The target was an antibiotic biosynthesis monooxygenase from Burkholderiales, or possibly one domain of it: MPNASASDPAAPVFRVDKFVVPAEALPEVIAQIKRVHTILEKVPGCLRRRVLSQTGGAGEFNVINYIEWASADAIAAAVQLVQQQFEHEGFDPAAFMKQLGVRADMGFYSEV

The starting binder was a nanobody: EVQLVESGGGLVQAGGSLRLSCVASGIILSRNVVAWYRQPPGNERDWVATIFLDSTYYADSVKGRFTVSRDNAKNTLYLQMNSLEPEDTATYYCWDYNTFIWGQGTLVTVSS

Predicted starting complex, target first:
């Protein structure tokens, strides 16, 4: 009997990246996240994309990247397209974050 | 701190098989989207296969011949390559989508 476990490849999966972005780097980081969202607009199974800026609260993360995926299969099929675009642009995300002093907490989540 | 170390490459005759390994440290592979890429001599890096949770996805050129898998207890990603062809000659890299870190690569040479 197939079951609906947290690892069910047919269940929606949410990518949530939380960033601590220095004030002077905010425009550049937000612009870069939005460029990735433009790539994902055309990807089947990428259902929703949001970039969030902190407007209140005491939490340390001031920028959120939120992406809703239809399934783990959709993610597995799509990540090579993002990496292909990064290589075409000469963009290195790890170096970018390091150079700008960005800290990140990046993860995948399931609805409960 | 995050490291991916590939091994298992070598010289093999057409029609043969190899299993590549990628041992990870500093991340938990079972929680991440991880992939194999390859770079043929003098060419750009090509995507081969991706695994996330129980979902796998393959480039058309390797479907049916290559299998990606993971051993969570050893934090190791595998690529089983069967029915190898000379065009499979490349340096093979593992890649972690969550951290954007690449391994150093392992060379596979398929002789005719």
């Amino acid at each position: 009997m197939p079951n609906a476990s947290a690892s069910d490849p047919a269940a929606p999966v949410f990518r949530v990246d939380k960033f601590v972005v220095p004030a002077e780097a905010l425009p550049e980081v937000i612009a870069q996240i939005k460029r990735v969202h433009t790539i994902l607009e055309k990807v089947p199974g990428c259902l929703r994309r949001r970039v969030l800026s902190q407007t209140g609260g005491a939490g340390e993360f001031n920028v959120i990247n939120y992406i809703e995926w239809a399934s783990a299969d959709a993610i597995a099929a799509a990540v090579q397209l993002v990496q292909q675009q990064f290589e075409h642009e000469g963009f290195d995300p790890a170096a970018f974050m390091k150079q700008l002093g960005v800290r990140a907490d990046m993860g995948f989540y399931s609805e409960v | 701190e995050v490291q991916l170390v590939e091994s298992g490459g070598g010289l093999v005759q057409a029609g043969g098989s190899l299993r590549l390994s990628c041992v990870a440290s500093g991340i938990i592979l079972s929680r991440n989207v991880v992939a194999w890429y390859r770079q043929p001599p003098g060419n750009e890096r090509d995507w081969v296969a991706t695994i996330f949770l129980d979902s796998t996805y393959y480039a058309d050129s390797v479907k049916g011949r290559f299998t990606v898998s993971r051993d969570n207890a050893k934090n190791t990603l595998y690529l089983q390559m069967n029915s190898l062809e000379p065009e499979d000659t490349a340096t093979y890299y593992c890649w972690d989508y969550n951290t954007f870190i690449w391994g150093q690569g392992t060379l596979v040479t398929v002789s005719s």

The site comprised a helical stretch of the target from A72 to H88, further helical residues P93, A94 and M97, strand residues V13, R15, M106 and F108, and loop residues S7 and P9. Numbering is sequential along each chain. All changes were in the binder, and the residues they are said to contact belong to the target. Every structure and effect described here came from computational prediction, and none was measured.

Step 1 made S55A and Y57S in CDR2. S55 had touched A72 and hydrogen-bonded to D73, while Y57 lay against A76 and A77. The pair was predicted to be beneficial and gave the new parent sequence. A55 still touched A72 and D73, and S57 kept only A76, suggesting that the hydrogen bonds and the ring were dispensable.

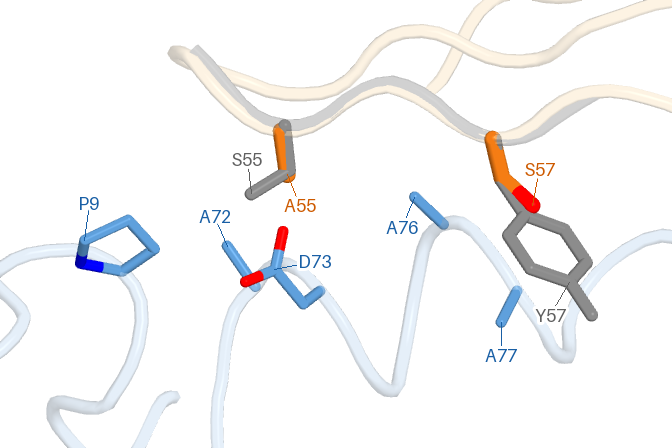
S55A and Y57S near A72, D73, A76 and A77, with old side chains gray, new ones orange and target residues blue. These views use one predicted model apiece and draw its polar contacts as dashes; only those that persist from model to model count as bonds in the text.

Step 2 combined S57A, beside A76, with W95H in CDR3, where the tryptophan had rested on Q83. Predicted affinity rose, and both changes were carried forward. A57 stayed on A76, whereas H95 only grazed Q83. Alanine may suit its nonpolar partner better than serine, though its effect was not isolated.

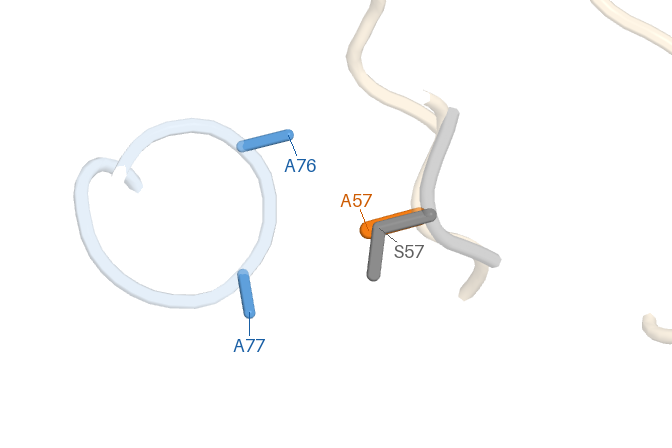
S57A beside target A76 and A77.

Step 3 introduced R31L in CDR1 and F100E in CDR3. R31 had scarcely reached F108, while F100 lay against P93, M97 and M106. The variant ranked far worse than the parent sequence. L31 remained peripheral, and E100 kept only P93. A carboxylate was probably a poor substitute for a ring on this hydrophobic patch.

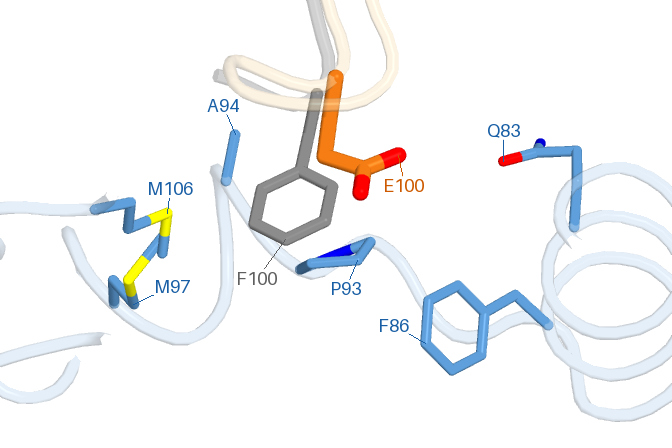
F100E with target P93, M97 and M106.

Step 4 enlarged two CDR2 residues through T50W and F52W. T50 had touched A76, and F52 had sat among V13, A72, I75 and F108. The pair was predicted to be highly damaging. The binder could not be placed reliably, so crowding by the two indoles remained a conjecture.

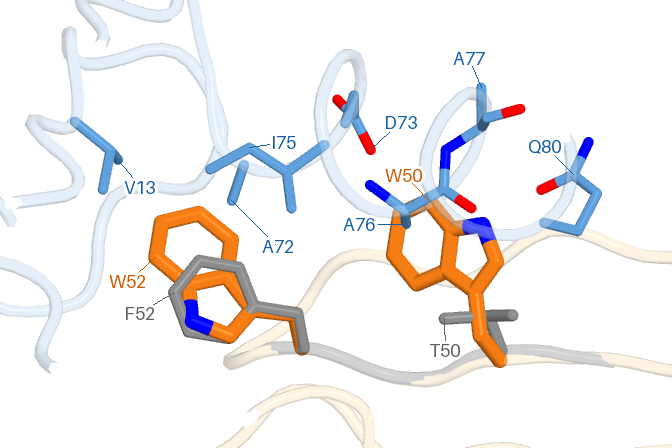
T50W and F52W, laid onto the parent pose, near target V13, A72, I75 and A76.

Step 5 paired F52W, at the same four-residue cluster, with Y97N in CDR3, where tyrosine had contacted V79, Q80 and Q83. Predicted affinity fell. W52 kept all four partners, but N97 only brushed R15 and V79. Lost tyrosine packing or an awkward indole fit may have outweighed a new hydrogen bond from binder E44 to H88.

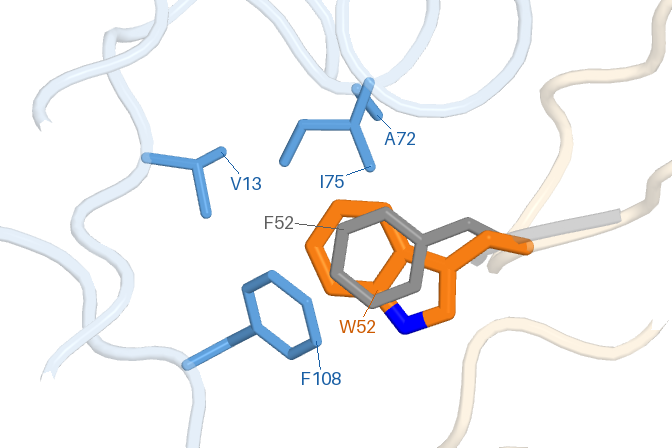
F52W among target V13, A72, I75 and F108.

Step 6 made A55V, against A72 and D73, and N98W in CDR3, where asparagine had lightly touched R15, M106 and F108. The combination was predicted to be strongly deleterious. V55 added P9, while W98 met M106 and G107 and hydrogen-bonded to the M106 backbone. These added contacts did not explain the loss.

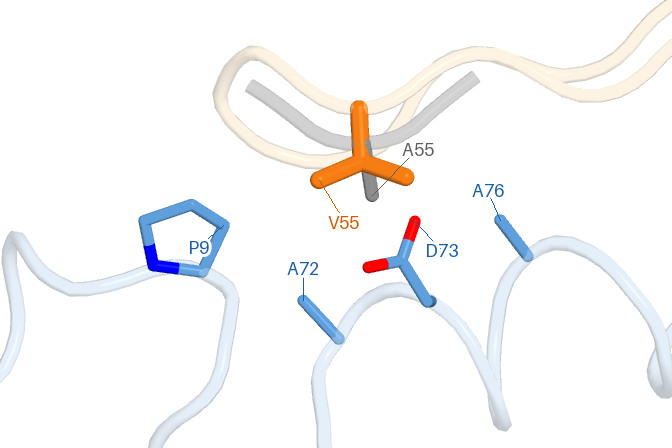
A55V near target P9, A72 and D73.

Step 7 placed two leucines in CDR2, T50L and D54L. T50 had rested on A76, and D54 had hardly reached S7. Predicted affinity fell sharply. L50 kept A76, but binder A57 lost it, and L54 found no stable partner. The larger residue at 50 may have displaced its neighbor, and L54 may have left nonpolar surface exposed.

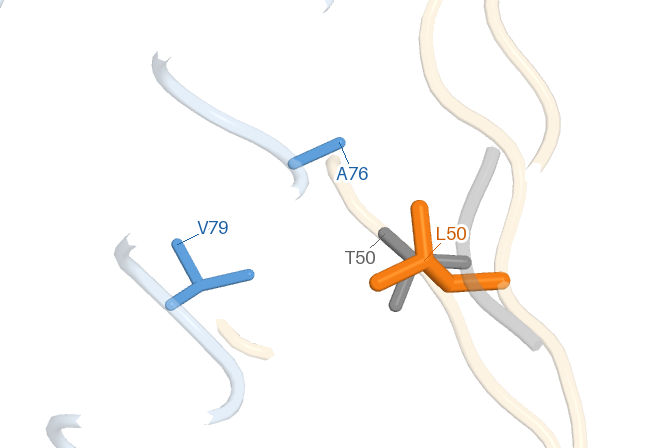
T50L beside target A76 and V79.

Step 8 made R31I, at the fringe of F108, and Y97M, replacing the ring on V79, Q80 and Q83. The pair was predicted to be neutral and was not kept. I31 stayed marginal and M97 retained only V79. New hydrogen bonds, from binder H95 to Q83 and from binder N98 to the M106 backbone, perhaps offset the lost packing.

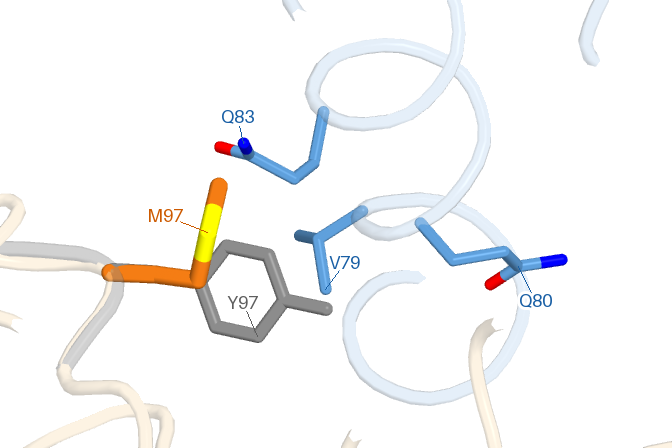
Y97M with target V79, Q80 and Q83.

Step 9 combined H95W and F100G. H95 had grazed Q83, and F100 had covered P93, M97 and M106. The design ranked far worse. W95 engaged V79 and Q83, but G100 made no lasting contact. Uncovering the hydrophobic patch was the likely cost, possibly compounded by the flexibility of glycine.

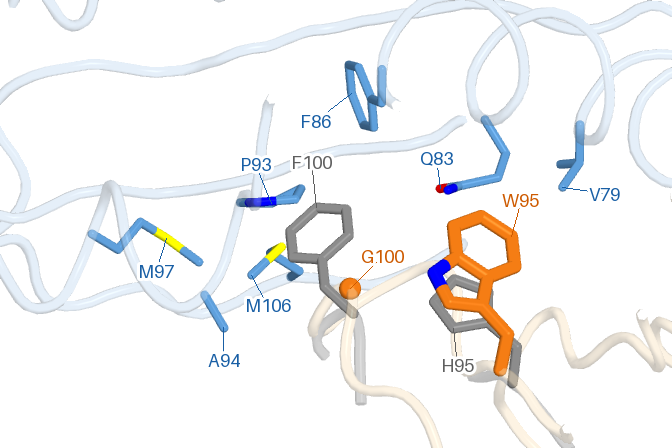
H95W and F100G near target V79, Q83, P93, M97 and M106.

Step 10 made R31L, which replaced a faint contact with F108, and F52L, within the cluster of V13, A72, I75 and F108. The pair was predicted to be deleterious. L31 had no consistent partner, and L52 held only A72 and I75. Leucine seemed too short to bridge from helix to strands.

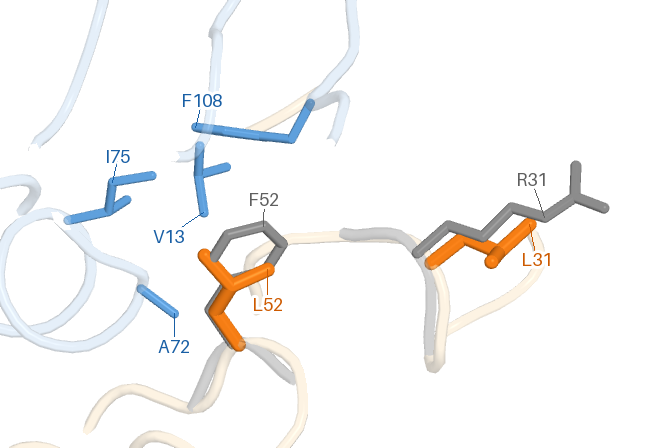
R31L and F52L with target V13, A72, I75 and F108.

Step 11 put F52L in that cluster alongside A57S, on A76. Predicted affinity fell. S57 retained A76, and L52 again lost V13 and F108. The similar results with different accompanying changes pointed toward F52L, although it was never tested alone.

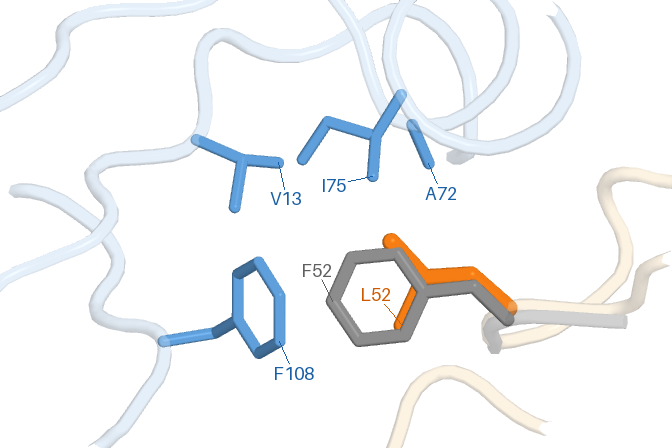
F52L among target V13, A72, I75 and F108.

Step 12 removed two CDR3 rings: Y97L on V79, Q80 and Q83, and F100G on P93, M97 and M106. The variant ranked worse. L97 kept only V79, G100 had no stable contact, and binder framework residue R45 lost its salt bridge to E87. Reduced hydrophobic burial probably contributed.

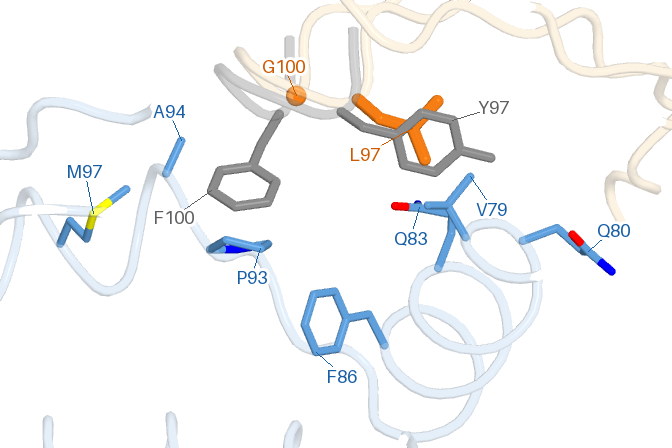
Y97L and F100G near target V79, Q80, Q83, P93 and M97.

Step 13 made V33Q in CDR1, where valine had met I75, V79 and F108, together with T50L, on A76. The changes were predicted to be severely damaging. No dependable binding arrangement emerged, so new contacts could not be assigned. A polar amide among nonpolar residues and excess bulk at 50 were both plausible causes.

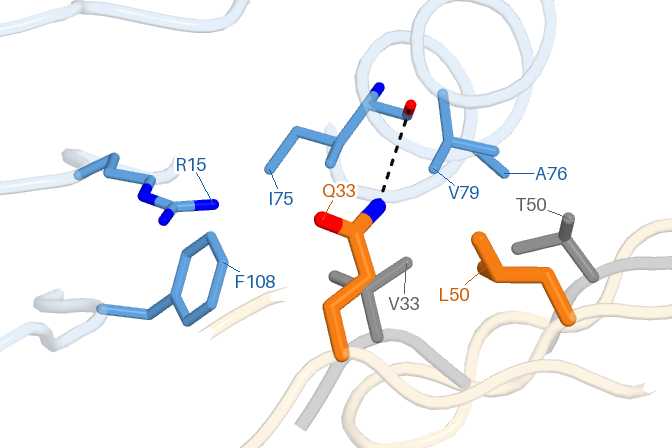
V33Q and T50L with target I75, A76, V79 and F108.

Step 14 joined F52W, amid V13, A72, I75 and F108, to Y97Q, on V79, Q80 and Q83. Predicted affinity fell steeply. W52 preserved its partners, and Q97 touched only V79. Because a similar loss of contacts at 97 had been tolerated in step 8, the indole or the polar amide was the likelier cause.

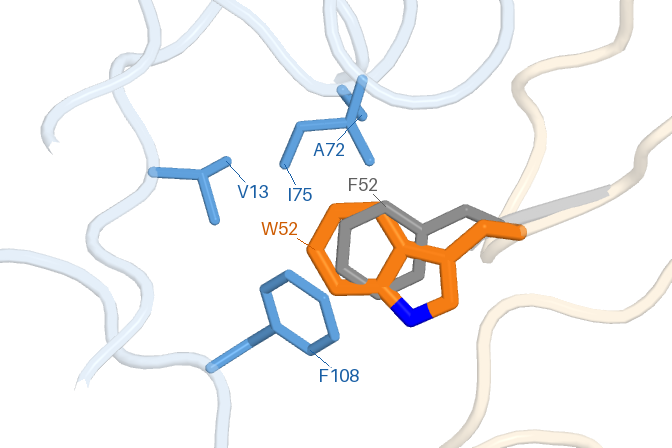
F52W against target V13, A72, I75 and F108.

Step 15 made R31N, at the edge of F108, and F100M, on P93, M97 and M106. The design ranked worse. N31 made no persistent contact, and M100 kept P93 and M106 but lost M97. A flexible hydrophobic chain apparently covered this patch less well than a flat ring.

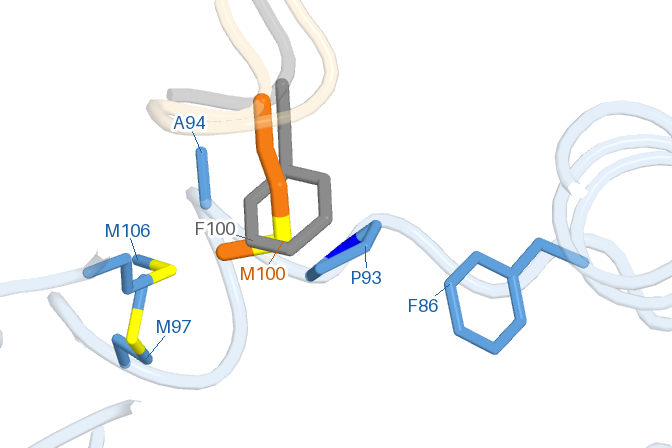
F100M with target P93, M97 and M106.

Step 16 combined H95W and Y97E. H95 had only skimmed Q83, while Y97 lay on V79, Q80 and Q83. The pair was predicted to be advantageous and entered the parent sequence. W95 covered V79 and Q83, E97 formed a salt bridge with R15, and binder N98 gained a hydrogen bond to the M106 backbone. The changes may have been complementary, with tryptophan taking over the helix packing while glutamate paired with the arginine.

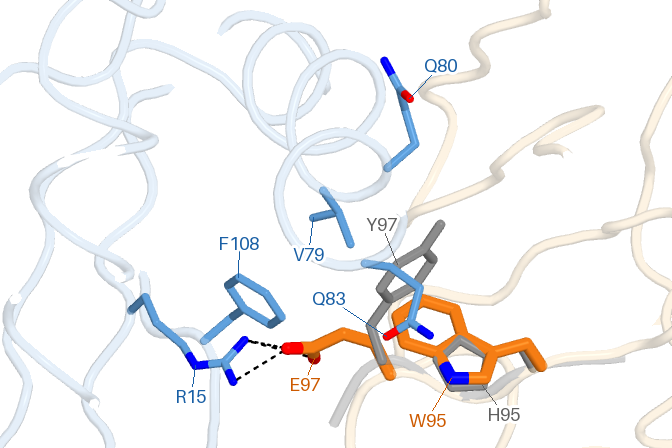
H95W and Y97E near target R15, V79 and Q83.

Step 17 made F52M, among V13, A72, I75 and F108, and E97Y, replacing the partner of R15. The variant ranked far worse than the new parent sequence. M52 lost V13, and Y97 traded the salt bridge for contacts with V79, V82 and F108. Binder R45 also lost E87. The added nonpolar contacts apparently could not replace the charge pairs and the ring at 52.

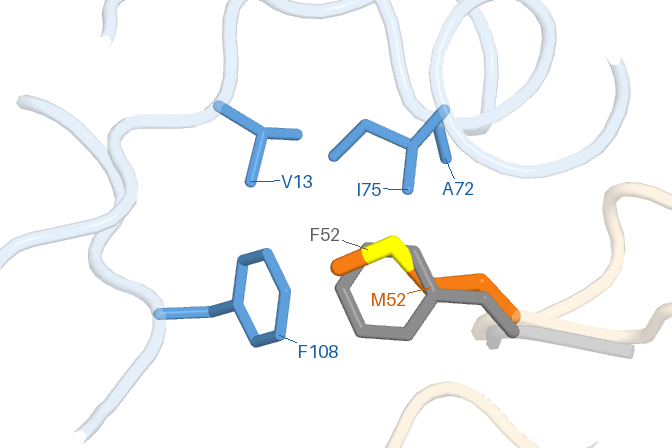
F52M among target V13, A72, I75 and F108.

The best design came from step 16 and differed from the start by S55A, Y57A and Y97E. It ranked far better than the starting nanobody, and its interface was predicted with confidence: EVQLVESGGGLVQAGGSLRLSCVASGIILSRNVVAWYRQPPGNERDWVATIFLDATAYADSVKGRFTVSRDNAKNTLYLQMNSLEPEDTATYYCWDENTFIWGQGTLVTVSS

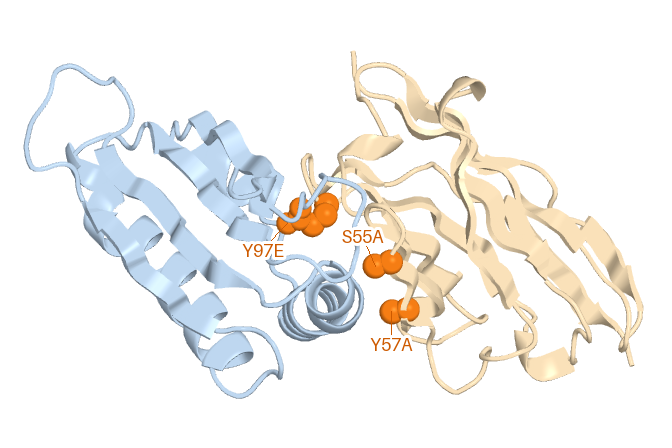
The final complex, with the target pale blue, the binder pale orange and side chains that differ from the start as orange spheres.

Overall, the predictions favored two phenylalanine anchors on the binder: F52 among target V13, A72, I75 and F108, and F100 on target P93, A94, M97 and M106. They favored small binder residues along the helix from A72 to A77, namely T50, A55 and A57, and a compact nonpolar V33 against target V79 and F108. In CDR3, the preferred combination was W95 on target V79 and Q83 with an acidic E97 facing target R15. The framework completed the interface, with binder Y37 and W102 on Q83, W47 on Q80, and R45 paired with E87.

Because changes always came in pairs, these preferences for single positions remain inferences. Within that limit, the predictions argued against replacing either phenylalanine, even with another hydrophobic residue, against adding bulk at binder positions 50, 55 or 98, and against a longer polar side chain at 33.